The target is an OmpA-like domain-containing protein from Burkholderiales.

Target sequence: MHAQTHTLLTREQQLHASGECDDDGRPLARQVFFEPDNWLVPESYDDLLAAHAAWLADRPEQRVLVSGHSYGTGSHRFFWLMGDRRAMAVRSALIKAGAGCKQVLIQSRGAARPLIELAGEEVAQYRRRVTLDYLDARIETTPPVPPEGSAAWWRSVFGSGGKARLPADRPATQAG

Starting minibinder sequence: MLTLEEFKALYTEEQLHVLYRAYYDYRFYNDASSKEGVEWAMEEFGVEYDDLREFVKAYDPYLFEDE

Here is the predicted structure of the unmutated complex.
């Protein structure tokens, strides 16, 4: 288990470093790794994301699902938001580099449950990541929106952070 | 109208991200204009239109459409 996980992480790092692409010019590396508690895309990924964006720009019917992940103990809400921020950051980088804004779908997977034997910094980096998954154009699905991504959930998160706004300006509503 | 800095100071980073993400999802899944997205989010979250417009434009200028 640990040896296979280390090998997969090493392979993804090798694909990133080599810049290897398939026959159509699409990069084989599909993951962006992040520092702890950080959602800024490391500059070392600029060329990789530009290559993905160029491939997408030539193919307007193609779409990619960008999934954000986090690692740690704590609330599901906090780690979902971290994953979502990471996914949005990678989406923004792809669009800046030329991908169409509607080609890039995002989701957050929050803190993935670690495998029982996953430990150490090498394994932790595996969890702090964004993945790019290209979608089959004939089988198009929008990723399910978990309750944490619904409008009601967002309003709840927005209201729970404390208010520094002026006194309530909204119309009073009687409970019915 | 608040400056962008003043607007952001009213909220936590979580609130700001949620505010933008709600705007993004409304626009993306409803094929809505930036104006429609800001109007929707203004009513959902009780924020001023001009403040919200400047915030979402700064957050992701590549998605933002001028009217």

The structures and binding effects described here, however plausible, are computed predictions and have not been measured.

The first step makes the binder mutations L10G, E13P and Y24E, and predicted binding is reduced. Originally, L10 only grazes target A164, E13 makes a backbone hydrogen bond with target R85, and Y24 lies against target R91 and I106, hydrogen bonding to R91 and the V104 backbone. The mutant cannot be placed reliably on the target. Losing the aromatic ring or putting proline in a helix could each be responsible, and the starting design stays.

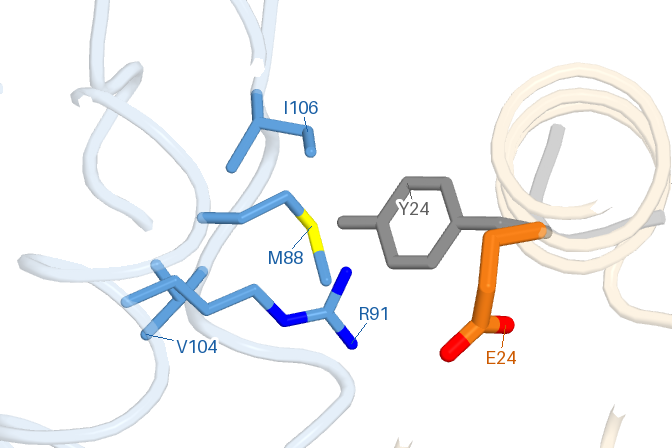
Binder mutation Y24E near target M88, R91, V104 and I106, with the old side chain in gray, the new one in orange and target residues in blue. Here and below, any dashes link polar atoms that lie close in one sampled model; the description keeps to bonds found in a majority of the models.

Next come R21E and D31K, which are predicted to weaken binding. Binder R21 forms a salt bridge with target D84 and rests against I106 and W154, while binder D31 pairs with target K102. The mutant has no dependable bound structure. Both charge reversals would set like charges together, a plausible reason, and neither is kept.

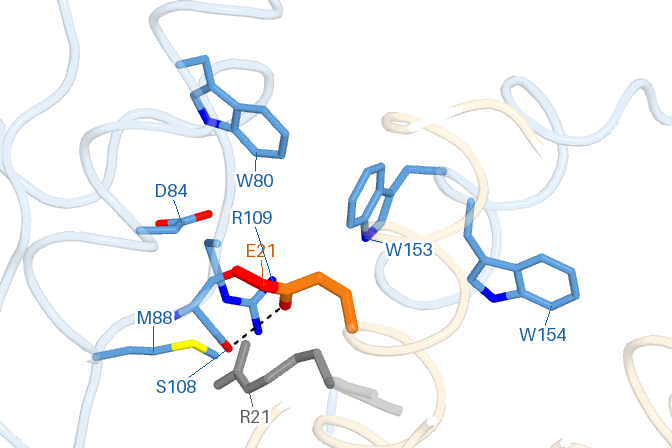
Binder mutation R21E among target W80, D84, M88 and W154.

Combining L19Y with Y24K is expected to hurt. Binder L19, in helix 2, touches target F158, and tyrosine needs more room there. Lysine at 24 would bring a positive charge to target R91 in place of a ring. With the binding mode now uncertain, the two effects cannot be separated, and the starting design remains.

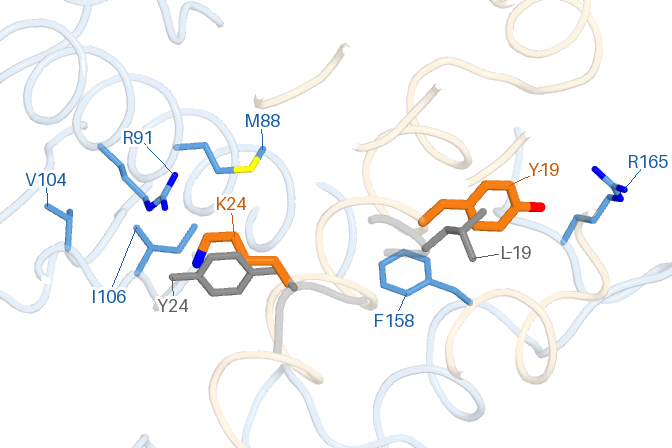
Binder mutations Y24K and L19Y with target R91, V104, I106 and F158.

With E13T, R21K and D31Y, predicted affinity decreases, and the set is dropped. No convincing complex emerges. Lysine keeps the charge of binder R21 but lacks the flat guanidinium group that suits both target D84 and W154. Charge alone may therefore be insufficient, although tyrosine at 31 also forfeits the salt bridge to target K102, and threonine at 13 is a poorer helix former.

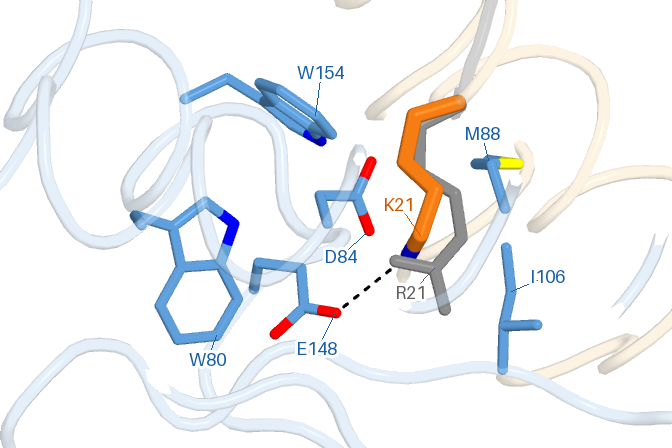
Binder mutation R21K near target W80, D84, I106, E148 and W154.

The pair E13D and F28R is predicted to be tolerated, leaving binding about the same. Binder D13 retains the backbone hydrogen bond with target R85. Where F28 sits against target L105, R28 only brushes L105 and I106, and binder L63 loses touch with target C101. The phenylalanine appears dispensable, but the pair brings no gain and is not adopted.

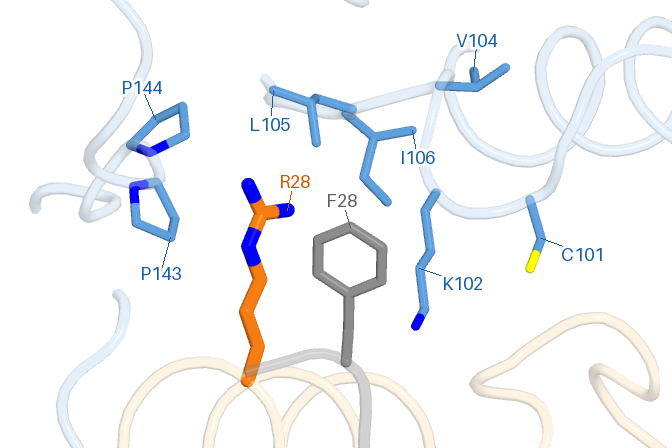
Binder mutation F28R beside target C101, K102, L105 and I106.

The next step introduces R27Y and F28M, and predicted binding is improved. Binder R27 has no lasting contact, whereas Y27 lightly meets target K102, and M28 leans on K102 instead of L105. The binder also shifts: its E14 and V18 reach target F158 and its H17 reaches L81, while its Y11 and Q15 let go of F158. The benefit may come from this reseating of helix 2 as much as from either side chain. This becomes the best design so far.

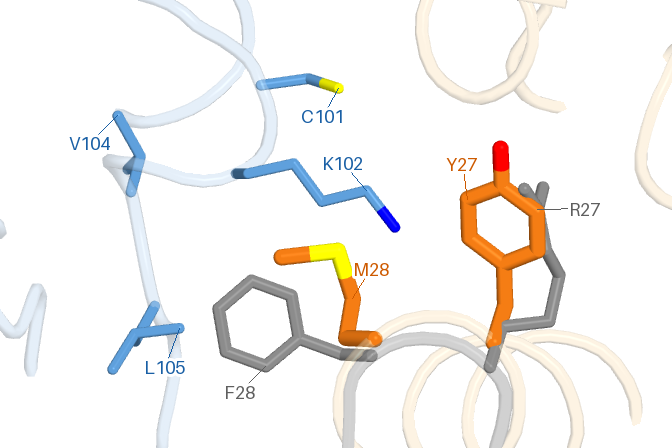
Binder mutations F28M and R27Y near target C101, K102, V104 and L105.

Adding Y20W and E43R is predicted to be advantageous. Binder Y20 contacts target M88, and the larger tryptophan spans both M88 and I106. Binder Y59 also comes to rest on M88. Position 43, in helix 3, has no persistent contact before or after. Fuller coverage of a hydrophobic patch is the likelier explanation, though the two mutations are not tested apart. Both are carried forward.

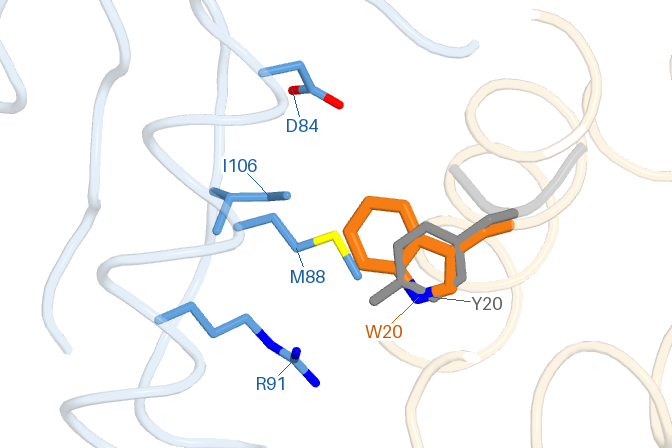
Binder mutation Y20W with target D84, M88, R91 and I106.

Y11F, W40D and R43E together are predicted to be damaging. In the best design so far, binder W40 nestles among target A151, W154, R155 and F158. Aspartate gains a salt bridge to R155 but gives up A151 and F158, and the binder moves, drawing its R21 and A22 off target W154. Binder F11 and E43 merely skim target P167 and R165, respectively. The new charge pair probably cannot repay the lost aromatic packing, and the mutations are discarded.

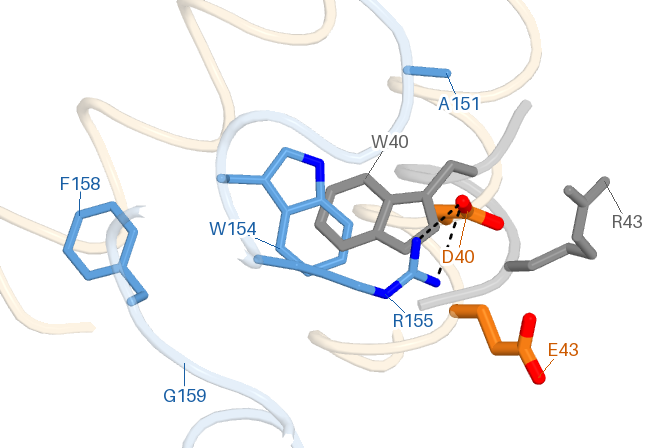
Binder mutations W40D and R43E with target A151, W154, R155 and F158.

After H17A and E65D, predicted affinity decreases sharply. Binder H17 fits against target L81, D84, R85 and M88 and hydrogen bonds to D84, whereas alanine scarcely reaches L81. Binder R21 also loses its packing against target D84, and binder W40 leaves target A151. Since position 65 makes no stable contact in either form, the missing histidine is the probable cause. The pair is rejected.

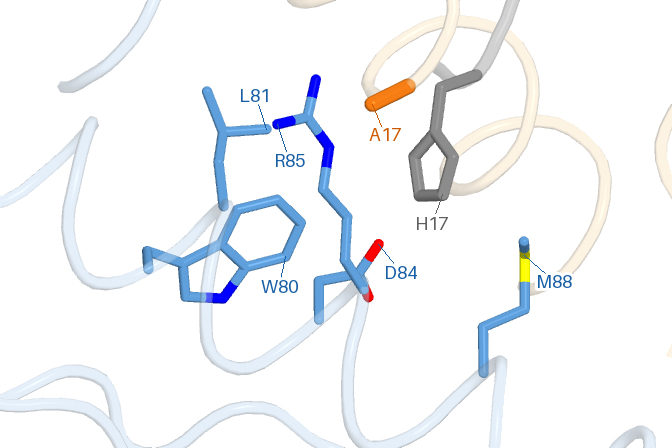
Binder mutation H17A facing target W80, L81, D84, R85 and M88.

R21S with Y24W is predicted to weaken binding greatly. By now binder R21 contacts target W80, I106 and W154, pairs with D84 and hydrogen bonds to the I106 backbone. Binder Y24 hydrogen bonds to the backbone of target V104 and I106. Serine is too short to do arginine's work, and tryptophan lacks tyrosine's hydroxyl, so either might explain why no reliable complex is found. Neither is retained.

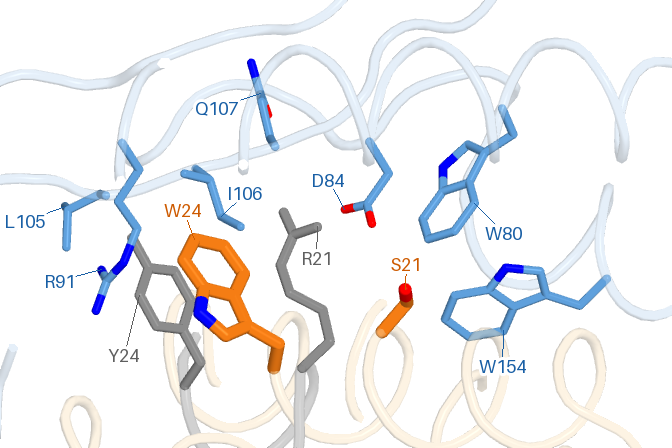
Binder mutations R21S and Y24W near target W80, D84, R91, I106 and W154.

The step making Y29E and Y62D is expected to hurt considerably. Binder Y29 lightly touches target L105, I106 and P146, and glutamate holds none of them. In a binder loop, D62 keeps the contacts of Y62 with target I95 and K96 and adds a hydrogen bond to S92. The binder shifts, however: its Y11 and Q15 regain target F158, while its E14, A22 and W40 lose target F158, W154 and A151, respectively. Replacing rings with acids beside hydrophobic residues may unsettle the fit. The best design so far stands.

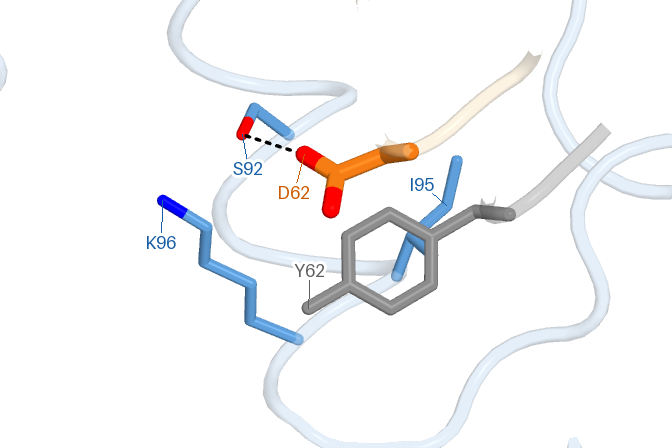
Binder mutation Y62D next to target S92, I95 and K96.

With R21M, Y29V and Y59H, predicted binding is greatly reduced, and the set is abandoned. The model offers no trustworthy placement. Methionine is long and flexible, but cannot reproduce the salt bridge from binder R21 to target D84. The smaller residues at 29 and 59 may also cover less of target L105 and M88, so the loss cannot be assigned to position 21 alone.

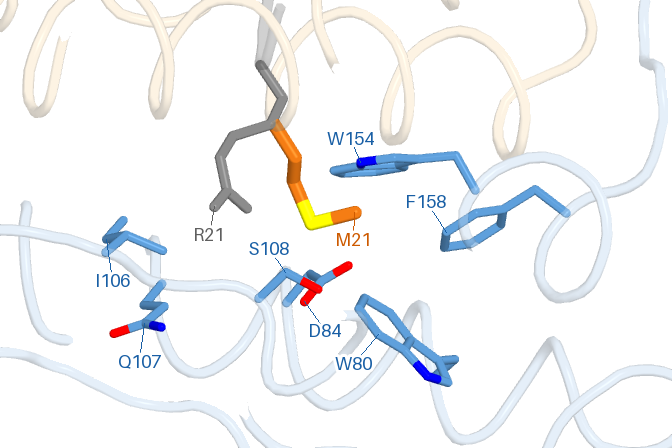
Binder mutation R21M among target W80, D84, I106 and W154.

E14Q and D60E are predicted to be damaging. Binder Q14 still touches target L81, but loses the salt bridge that E14 makes with R77 and its contact with F158. Binder E60 trades the salt bridge of D60 with target R91 for contact with M88 and a hydrogen bond to S92. The lost charge pairs may outweigh these gains, and the mutations are set aside.

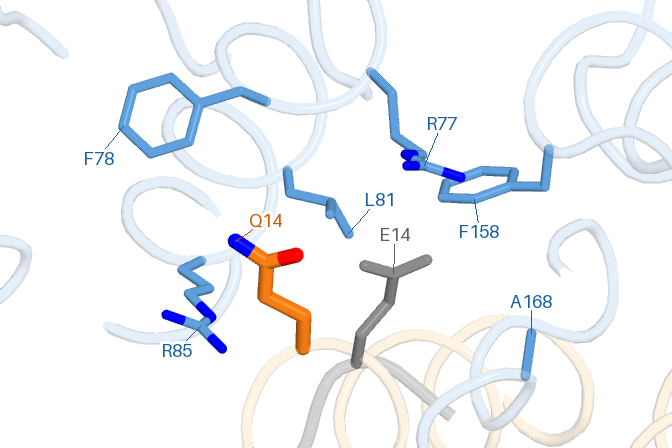
Binder mutation E14Q near target R77, L81, R85 and F158.

Predicted affinity decreases with E14L and Y59I. Like glutamine, leucine at binder position 14 keeps target L81 while losing R77 and F158. Binder I59, in helix 4, no longer holds target M88, and a new salt bridge from binder E13 to target R85 evidently does not compensate. Both neutral replacements point toward a preference for an acid at 14, though neither is tested alone. The pair is not kept.

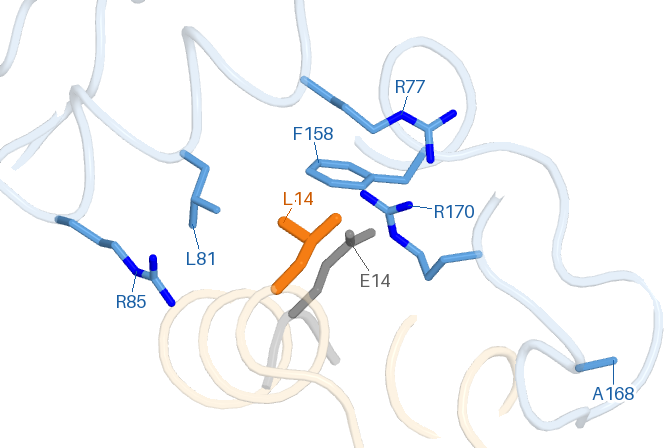
Binder mutation E14L near target R77, L81, R85 and F158.

G37A and Y62D, taken together, are expected to hurt. Binder G37 lies close to target G149, S150, A151 and W154, and alanine keeps no regular contact with them. Binder D62 again hydrogen bonds to target S92, and again the binder shifts, this time pulling its W40 off target W154 and R155. Even a methyl group may hinder the close approach of helix 3, but Y62D could also drive the movement. The best design so far is unchanged.

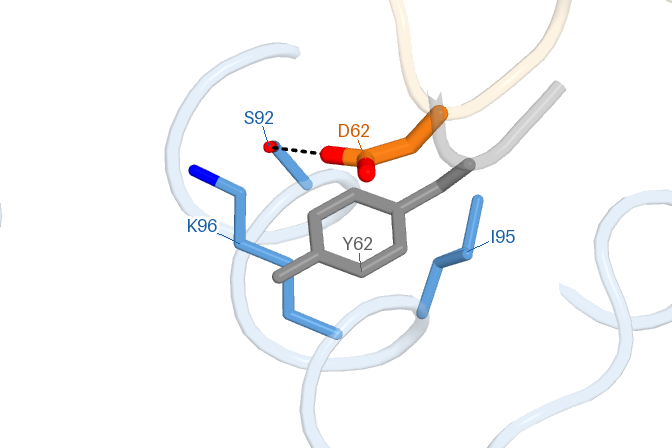
Binder mutation Y62D alongside target S92, I95 and K96.

The combination of R21A, S34N and E44I is predicted to weaken binding severely and is discarded. Alanine removes the side chain that links binder position 21 to target D84 and W154. Binder S34 only grazes target G149, while binder E44 hydrogen bonds to the target S160 backbone, which an isoleucine side chain cannot do. As with the earlier replacements of R21, no credible bound arrangement remains, suggesting that the arginine is the main loss.

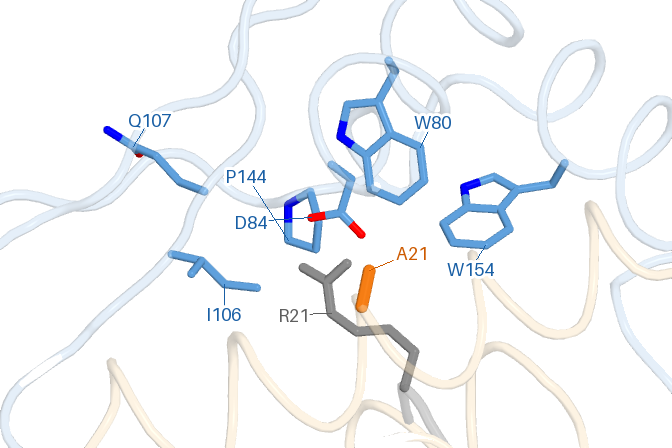
Binder mutation R21A among target W80, D84, I106 and W154.

When G37D and E44L are introduced, predicted binding is reduced. Binder D37 retains only a faint contact with target A151, and binder L44 exchanges the hydrogen bond to target S160 for packing against L166. The binder moves, gaining contacts around target S92, C101 and K102, but its R21 loses target W80. Helix 3 seems to fit better with glycine and glutamate, and both original residues stay.

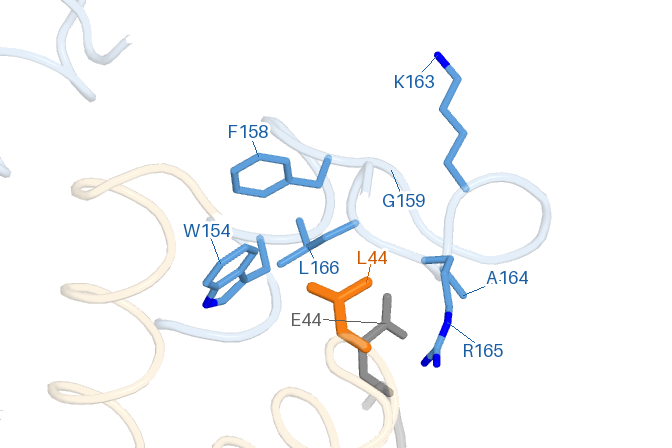
Binder mutation E44L near target F158, G159, R165 and L166.

The mutations E13D, A22V and E65R are predicted to strengthen binding. Binder E13 has only slight contact with target R85 at this stage, and D13 restores the backbone hydrogen bond. Binder V22 offers target W154 a larger nonpolar surface than alanine does, and binder R65 reaches target I95, where E65 has no lasting partner. Binder Y27 gains target C101 and a backbone hydrogen bond with K102, and binder M28 adds target L105, although binder D60 loses its salt bridge to target R91. Several modest gains may add up, and the whole set is kept.

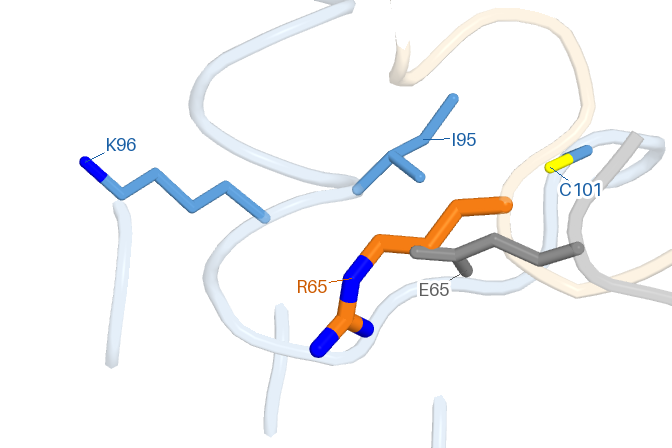
Binder mutation E65R beside target I95, K96 and C101.

This design is the best overall, with a confidently modelled interface and much stronger predicted binding than the start. It carries E13D, Y20W, A22V, R27Y, F28M, E43R and E65R.

Final sequence: MLTLEEFKALYTDEQLHVLWRVYYDYYMYNDASSKEGVEWAMREFGVEYDDLREFVKAYDPYLFRDE

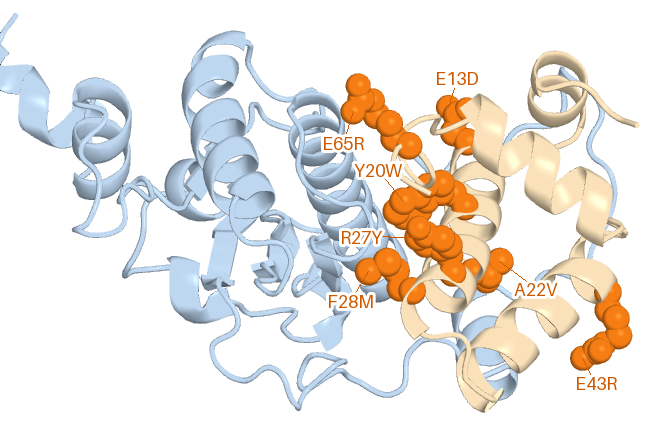
The whole final complex, with the target in pale blue, the binder in pale orange and side chains that differ from the start as orange spheres.

The predictions favor a binder whose helix 2 combines precise polar contacts with hydrophobic packing. Its core is histidine at 17, hydrogen bonded to target D84; arginine at 21, paired with target D84 and E148 and lying against W80 and W154; and tyrosine at 24, meeting target R91 and the strand at I106. Around these, they favor an acid at 14 for target R77, tryptophan at 20 across target M88 and I106, compact nonpolar residues at 18 and 22 against target W154, and uncharged side chains with ample nonpolar surface at 27 to 29 along target C101 to L105.

In helix 3, the favored residues are glycine at 37 for close approach to target G149, tryptophan at 40 for target W154, R155 and F158, and glutamate at 44 for the target backbone from S160 to G162. Tyrosines at binder 59 and 62 cover target M88 and I95, with arginine at 65 also reaching I95. Because mutations come in groups, each preference is an inference. The predictions argue most against replacing binder H17, R21 or Y24, even with similar residues at 21 and 24, against enlarging position 37, and against trading an interfacial aromatic ring for an acid, even when that adds a hydrogen bond or salt bridge.